User: The target is a bacterial N-acetyltransferase: MGKIIDNTIARRFEMDLEGQIVFANYRIDQNILFINYVESPPELRGTGAAGKLMEGIMGIAKERSYKVVPICSYAVSWIRRHEEYQSLLV
The starting antibody Fv is: VH: EVQLVQSGAEVKKPGASVKVSCEASGYTITDDFINWVRQATGQGPEWMGWMFPGTDVTGYAQKFQGRVTLTGDTSISTAYMELSSLRSEDTAVYYCARLDIDGIENFLRGFDLWGRGTLVTVSS VL: DIVMTQSPSILSASVGDRVTITCRASQTVGNELAWYQQKPAEAPKLLIYKASSLQSGVPSRFSGSGSGTEFTLTISSLQPDDFGIYYCQQLGIVSSNFGQGTKVEIK

Co-folded model of the target and the binder:
């Protein structure tokens, strides 16, 4: 599992998988983590990279006591399919 | 044409409630945040709260917590603001507005689309 | 809550003048600031977002500057259509507070 970097300047979580970056743009406001956009590079298509990033992000949200609002359709769909994380939703 | 269409003016007595509707036309209401703002005569706009209709999540300005309820019905592309326990100082024009967010470039573009406003008058 | 304070409250100017309106935030908002124009009996209209970015369809005589806690809106050459009330706004998802306004009157 790749390590997730919290790029606070760009407001995105990044994961490097073999030189390719999968990332999620976010905003944090009043302990709410908004997930605005998730991108996996073409080279990682079909590898589950975006899902691994989402799992790491939800772990970070739990660790930091954030509630989560998924904005982009990928994040909404991913969390809907993963019942173990739905308690973190607002 | 992209627009937010609000319900008509309301006259209410103190203690009553009012429910204002805001229908999105020409875009998908689930993609953006809907905000509610009121403005009394001669005053600046006063932000009341936000809603993300896509996941039915809301938040409220502290001043209105407990009196305002924001809801939506995405099947008819409509957001609602209900304000309870009305007082004469609640007399104002109530606006709905879209907060445009650029998820890819990761910035807020502001309230780029407003309804025309709904006058709510509270008098005995 | 972040309090937004504008100055001046009222500004009288002639057509062709350079007009500057100031907005101060009670705490830093980075560049998360918008400017609006409001004409009588109308909803506010977005002019500037991200402190200095011009909204589509807004004349280039409008510009914004500043960051952190101090911001300005400038109209480089005031036109008759520019009278009205101007508001700054701290942009946020969970809080989006407005300044009290600056009325611009054409002499």
């Amino acid at each position: 599992m790749g390590k997730i970097i919290d790029n606070t300047i760009a407001r995105r979580f990044e994961m490097d998988l073999e030189g390719q970056i999968v990332f999620a743009n976010y905003r944090i406001d009043q302990n709410i983590l908004f997930i605005n956009y998730v991108e996996s590079p073409p080279e990682l298509r079909g590898t589950g990279a975006a899902g691994k990033l989402m799992e790491g992000i939800m772990g970070i949200a739990k660790e930091r006591s954030y509630k989560v609002v998924p904005i982009c359709s990928y994040a909404v769909s991913w969390i809907r399919r993963h019942e173990e994380y739905q308690s973190l939703l607002v | 044409e992209v627009q937010l269409v609000q319900s008509g003016a309301e006259v209410k007595k103190p203690g009553a409630s009012v429910k204002v509707s805001c229908e999105a036309s020409g875009y998908t209401i689930t993609d953006d945040f809907i905000n509610w703002v009121r403005q009394a005569t001669g005053q600046g706009p006063e932000w009341m709260g936000w809603m993300f209709p896509g996941t039915d999540v809301t938040g409220y300005a502290q001043k209105f917590q407990g009196r305002v309820t924001l809801t939506g019905d995405t099947s008819i592309s409509t957001a609602y603001m209900e304000l309870s326990s009305l007082r004469s100082e609640d007399t104002a024009v109530y606006y709905c507005a879209r907060l445009d967010i650029d998820g890819i470039e990761n910035f807020l573009r502001g309230f780029d689309l407003w309804g025309r406003g709904t006058l709510v008058t509270v008098s005995s | 809550d972040i309090v937004m304070t504008q100055s001046p409250s009222i500004l009288s100017a002639s057509v062709g003048d350079r007009v500057t309106i100031t907005c101060r935030a009670s705490q830093t908002v980075g560049n998360e600031l918008a400017w609006y124009q409001q004409k009588p009996a109308e909803a506010p209209k977005l002019l500037i977002y991200k402190a200095s970015s011009l909204q589509s369809g807004v004349p280039s005589r409008f510009s914004g500057s500043g960051s952190g806690t101090e911001f300005t809106l400038t109209i480089s050459s005031l036109q008759p259509d520019d009278f009205g009330i101007y508001y700054c706004q701290q942009l946020g998802i969970v809080s989006s507070n407005f300044g009290q306004g600056t009325k611009v009157e054409i002499k």
Where does it sit?

Advisor: Mainly on target strands carrying R11, N25, R27, D29, F34, N36 and Y37, and on loop residue I71. HC and LC mark the antibody's heavy and light chains, each numbered sequentially. All structures and binding outcomes here are computed predictions, not assay measurements.

User: The first step changes HC F to V at position 52, T to V at 55 and I to Y at 104, plus LC V to K at 94. On the target, these residues respectively touch I71; the edge of V69, P70 and V76; N25 and Y37; and D29, Q30 and F34. Is affinity gained or lost?

Advisor: It is predicted to drop, so the start remains the working design. HC V55 packs more closely and Y104 keeps the old contacts, but V52 loses target I71. LC K94 trades its packing for a hydrogen bond to target Q30, and LC E32 loses its salt bridge to target R11. Those losses may outweigh the gains.

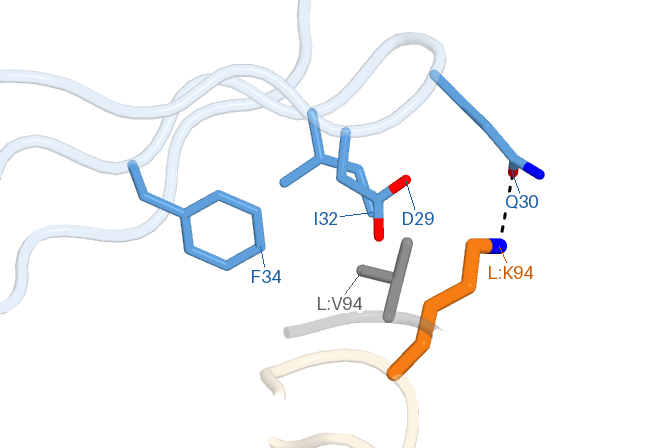
LC V to K at position 94 near target D29, Q30 and F34, with old side chains gray, new ones orange and the target blue. The close-ups each come from a single predicted structure, whose polar contacts are dashed; a bond that most other predictions lack is treated as absent in the text.

User: HC T55 grazes target V69, P70 and V76, and HC I101 grazes target R27 and N36. Would T to I at position 55 and I to L at 101 make a better binder?

Advisor: Probably, yes, by prediction, and both carry forward. HC I55 packs against all three neighbours, and L101 against target N36 and I71. Closer nonpolar packing plausibly helps, though neither mutation is isolated.

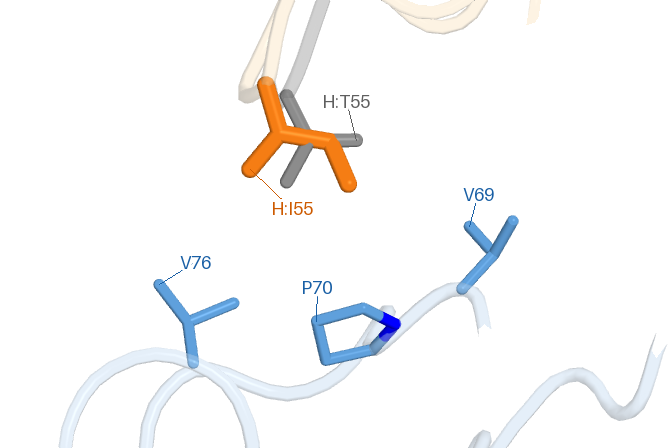
HC T to I at position 55, with target V69, P70 and V76.

User: HC F52 rests on target I71, and HC L108 on target R27. Are F to Y at position 52 and L to W at 108 favourable?

Advisor: No, they are predicted to be strongly unfavourable and are dropped. No reliable binding pose emerges. Both side chains grow, so crowding is possible.

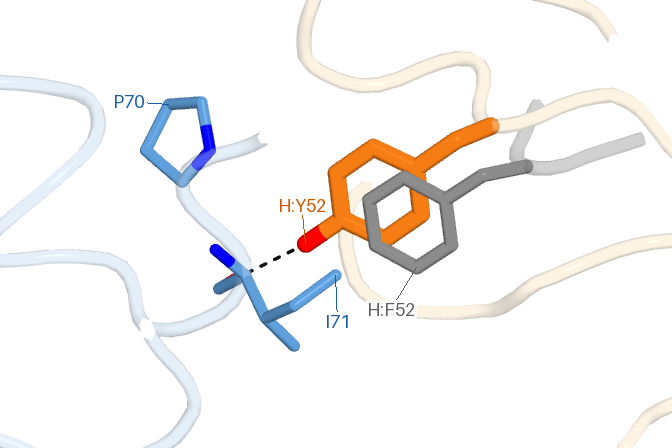
HC F to Y at position 52, with target P70 and I71.

User: HC N106 hydrogen-bonds to target A10, R11, Y26 and N36 and leans on N25, while LC S95 brushes target Q30. Would HC N to G at position 106 and LC S to A at 95 strengthen the grip?

Advisor: No, the modelled grip weakens sharply, leaving no trustworthy pose, and neither stays. Glycine removes an amide that serves several polar partners, which is my main suspect.

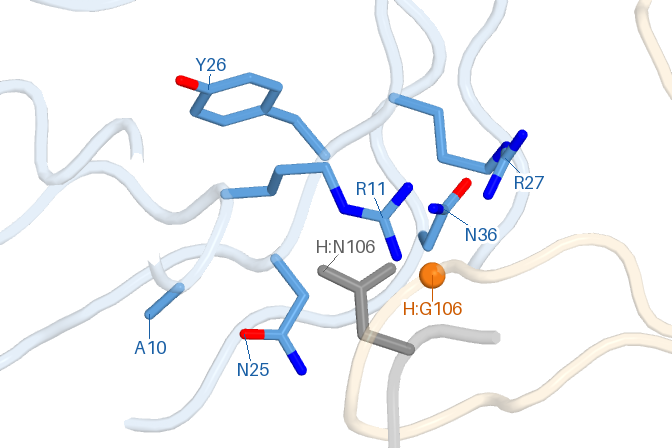
HC N to G at position 106, overlaid on the earlier pose, with target R11, N25, Y26 and N36.

User: HC I104 bonds through its backbone to target N25 and packs against Y37, while HC L108 meets target R27. Is binding worse with I to T at position 104 and L to I at 108?

Advisor: Yes, it is predicted to be worse, so both are discarded. The same contacts persist, so they don't explain the decline.

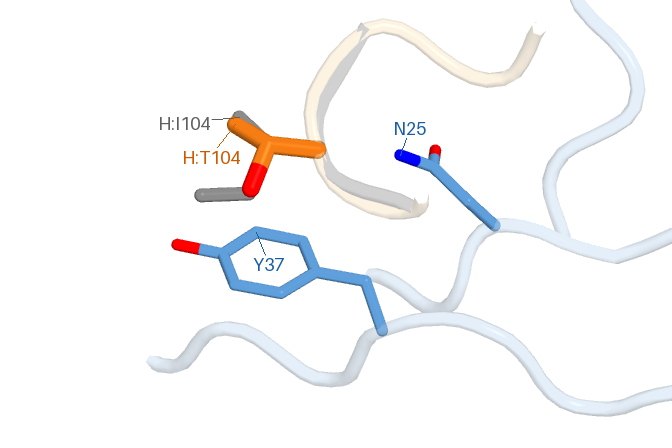
HC I to T at position 104, with target N25 and Y37.

User: HC W50 lies against target F34, and HC I104 against target N25 and Y37. Do W to L at position 50 and I to V at 104 gain or lose affinity?

Advisor: They lose predicted affinity and are set aside. HC V104 keeps its contacts, but L50 has no lasting hold on the target. Leucine may be too short to replace the large ring.

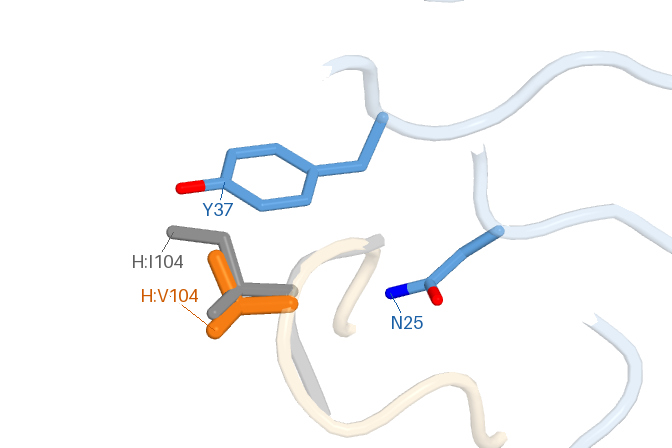
HC I to V at position 104, with target N25 and Y37.

User: HC F33 touches target F34 and I71, and LC S95 skims target Q30. Would HC F to I at position 33 and LC S to T at 95 improve things?

Advisor: Probably, the prediction says, and both join the working design. HC I33 keeps only target I71, LC T95 still skims Q30, and HC V57 gains target V69. These shifts don't clearly explain the benefit.

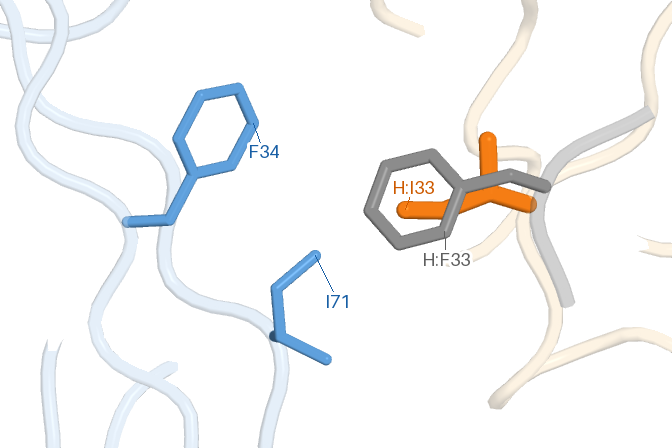
HC F to I at position 33, with target F34 and I71.

User: HC G103 has a backbone bond to target N25, HC F107 grazes target R11, and LC T95 grazes target Q30. Are HC G to Q at position 103, HC F to L at 107 and LC T to I at 95 favourable?

Advisor: They are neutral in the model and not adopted. HC Q103 adds packing on target N36, Y37 and C72, and LC I95 on Q30, while HC V57 loses target V69. More contact need not mean better predicted binding.

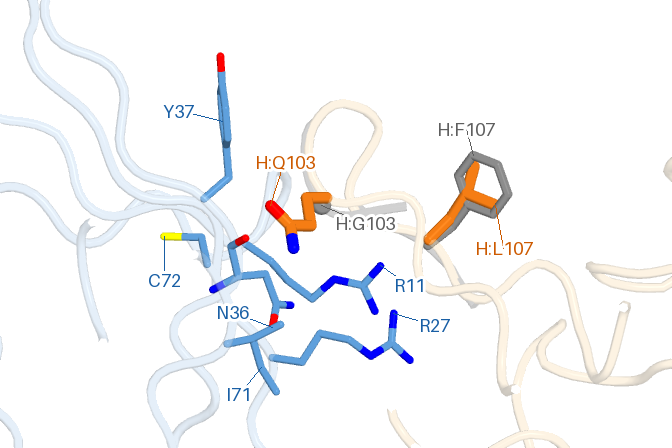
HC G to Q at position 103 and F to L at 107, with target R11, R27, N36, Y37 and C72.

User: HC I33 touches target I71, HC G54 bonds to target R80, HC I104 meets target N25 and Y37, and LC L91 brushes target R27. Does the grip tighten with HC I to Y at position 33, G to L at 54 and I to V at 104, plus LC L to F at 91?

Advisor: No, the predicted grip is far weaker, with no dependable pose, and none is kept. The added rings might crowd the interface, but blame cannot be assigned among four mutations.

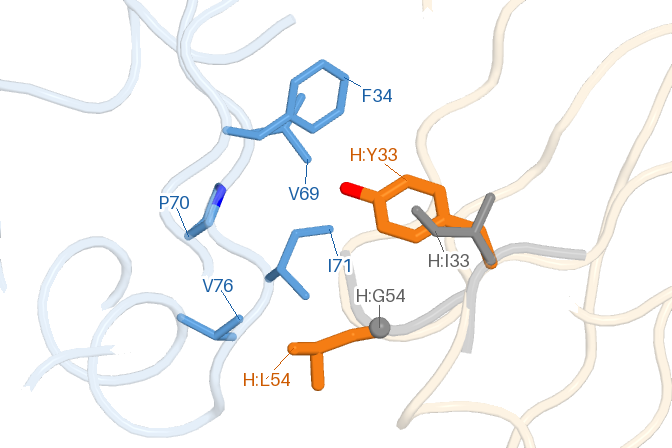
HC I to Y at position 33 and G to L at 54, overlaid on the earlier pose, with target F34, I71 and V76.

User: HC V57 touches target V69, and HC T58 has no regular partner. LC E32 pairs with target R27, and LC V94 packs on target D29, Q30 and F34. Is binding worse with HC V to A at position 57 and T to K at 58, plus LC E to D at 32 and V to A at 94?

Advisor: No, it is predicted to be better, and all four carry forward. HC A57 and LC D32 keep their partners, and HC K58 grazes target V90. LC A94 retains its packing and, with T95, hydrogen-bonds to target D29. Smaller side chains may let that loop settle closer.

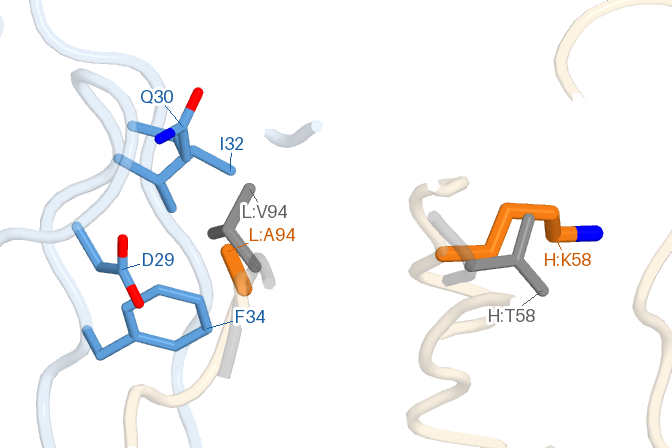
LC V to A at position 94 and HC T to K at 58, with target D29, Q30 and F34.

User: HC L101 packs on target N36, HC G103 bonds to target N25, and LC G92 skims target D29. What happens to affinity with HC L to D at position 101, HC G to K at 103 and LC G to D at 92?

Advisor: Predicted affinity falls steeply, no convincing pose remains, and the working design stands. Burying charges is costly, and LC D92 could also repel target D29.

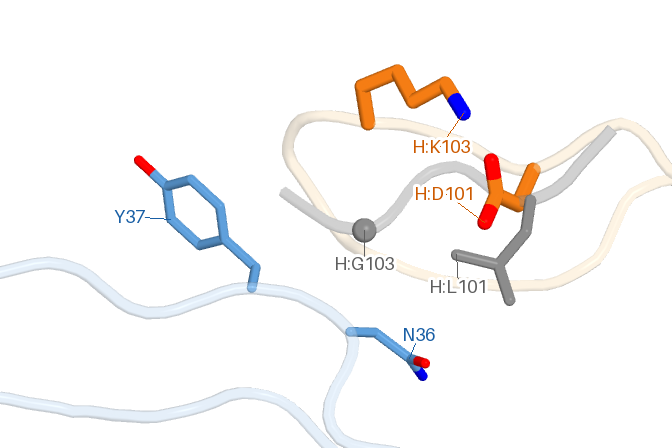
HC L to D at position 101 and G to K at 103, overlaid on the earlier pose, with target N36 and Y37.

User: HC F52 sits on target I71, and LC G92 beside target D29. Would HC F to W at position 52 and LC G to K at 92 make it better?

Advisor: Probably not; the prediction looks far worse, without a credible pose, so both go. Either site may lack room for a larger side chain.

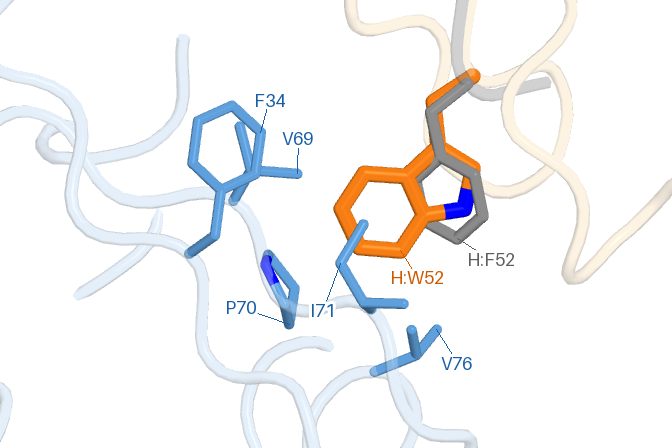
HC F to W at position 52, overlaid on the earlier pose, with target V69, P70 and I71.

User: HC G54 bonds through its backbone to target R80, and HC K58 brushes target V90. Are G to L at position 54 and K to T at 58 favourable?

Advisor: They are predicted to be neither favourable nor harmful, and are left out. HC L54 keeps the bond and adds packing on target V76, so leucine apparently fits. Target V69 switches from HC A57 to F52.

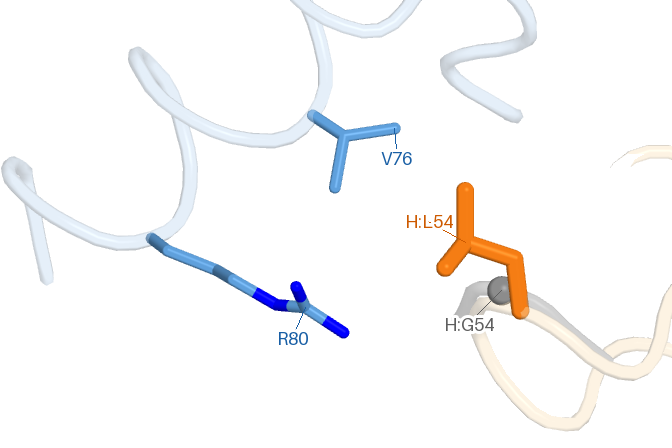
HC G to L at position 54, with target V76 and R80.

User: HC I33 touches target I71, HC G54 bonds to target R80, and HC F107 grazes target R27. Would I to L at position 33, G to L at 54 and F to V at 107 strengthen the grip?

Advisor: Yes, the modelled grip strengthens, and all three stay. Their contacts persist, HC L54 adds target V76, L101 regains target I71, and N106 bonds to target R27 while releasing A10. Since L54 also appeared in a neutral step, the other mutations or the combination probably matter.

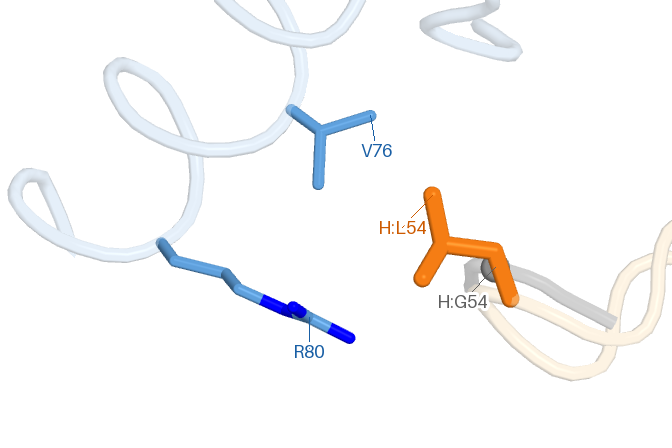
HC G to L at position 54, with target V76 and R80.

User: HC I55 covers target V69, P70 and V76, while LC Q55 has no steady partner. Is binding worse with HC I to T at position 55 and LC Q to H at 55?

Advisor: No, predicted binding is comparable, and the working design is unchanged. HC T55 packs only on target V76, and LC H55 stays uninvolved. Isoleucine's wider reach seems dispensable here.

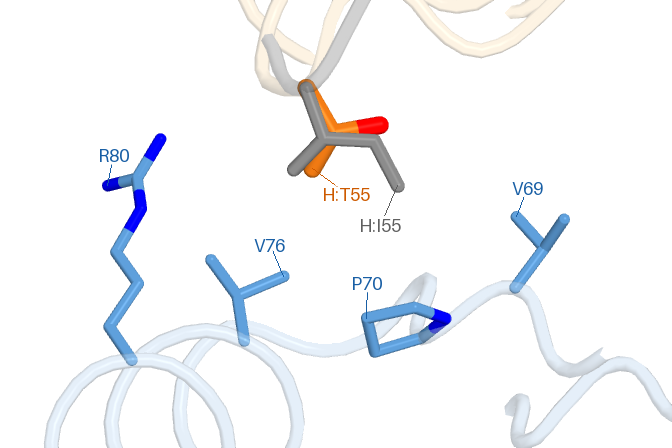
HC I to T at position 55, with target V69, P70, V76 and R80.

User: Which design is best overall?

Advisor: The working design, with a confidently modelled interface and far better predicted binding than the start: VH: EVQLVQSGAEVKKPGASVKVSCEASGYTITDDLINWVRQATGQGPEWMGWMFPLIDAKGYAQKFQGRVTLTGDTSISTAYMELSSLRSEDTAVYYCARLDLDGIENVLRGFDLWGRGTLVTVSS VL: DIVMTQSPSILSASVGDRVTITCRASQTVGNDLAWYQQKPAEAPKLLIYKASSLQSGVPSRFSGSGSGTEFTLTISSLQPDDFGIYYCQQLGIATSNFGQGTKVEIK

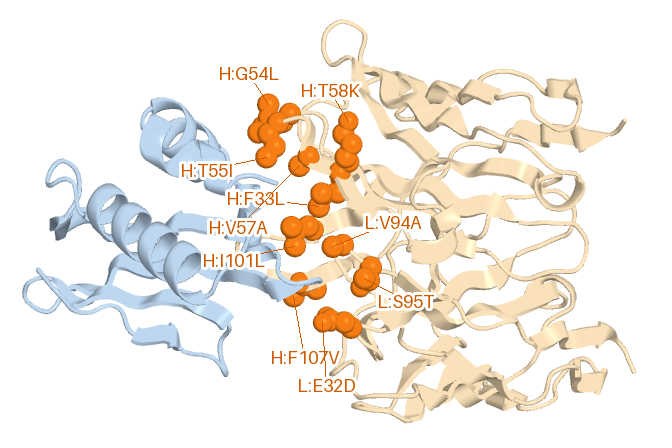
The final complex, with the target pale blue, the antibody pale orange and side chains changed from the start as orange spheres.

User: What does this target want from a binder?

Advisor: The predictions favour nonpolar cover for target V69, P70, I71 and V76, supplied by HC L33, F52, L54, I55, A57 and L101, with HC W50 and LC I93 against target F34. On the polar side, they favour HC N106's hydrogen bonds, backbone bonds from HC G103 and I104 to target N25, acidic LC D32 beside target R11 and R27, and small LC A94 and T95 at target D29.

They disfavour replacing HC W50, F52, I104, N106 or L108, putting a charge at HC 101 or 103, and replacing LC G92 with a charged residue. Each warning comes from combined mutations, so individual blame remains an inference.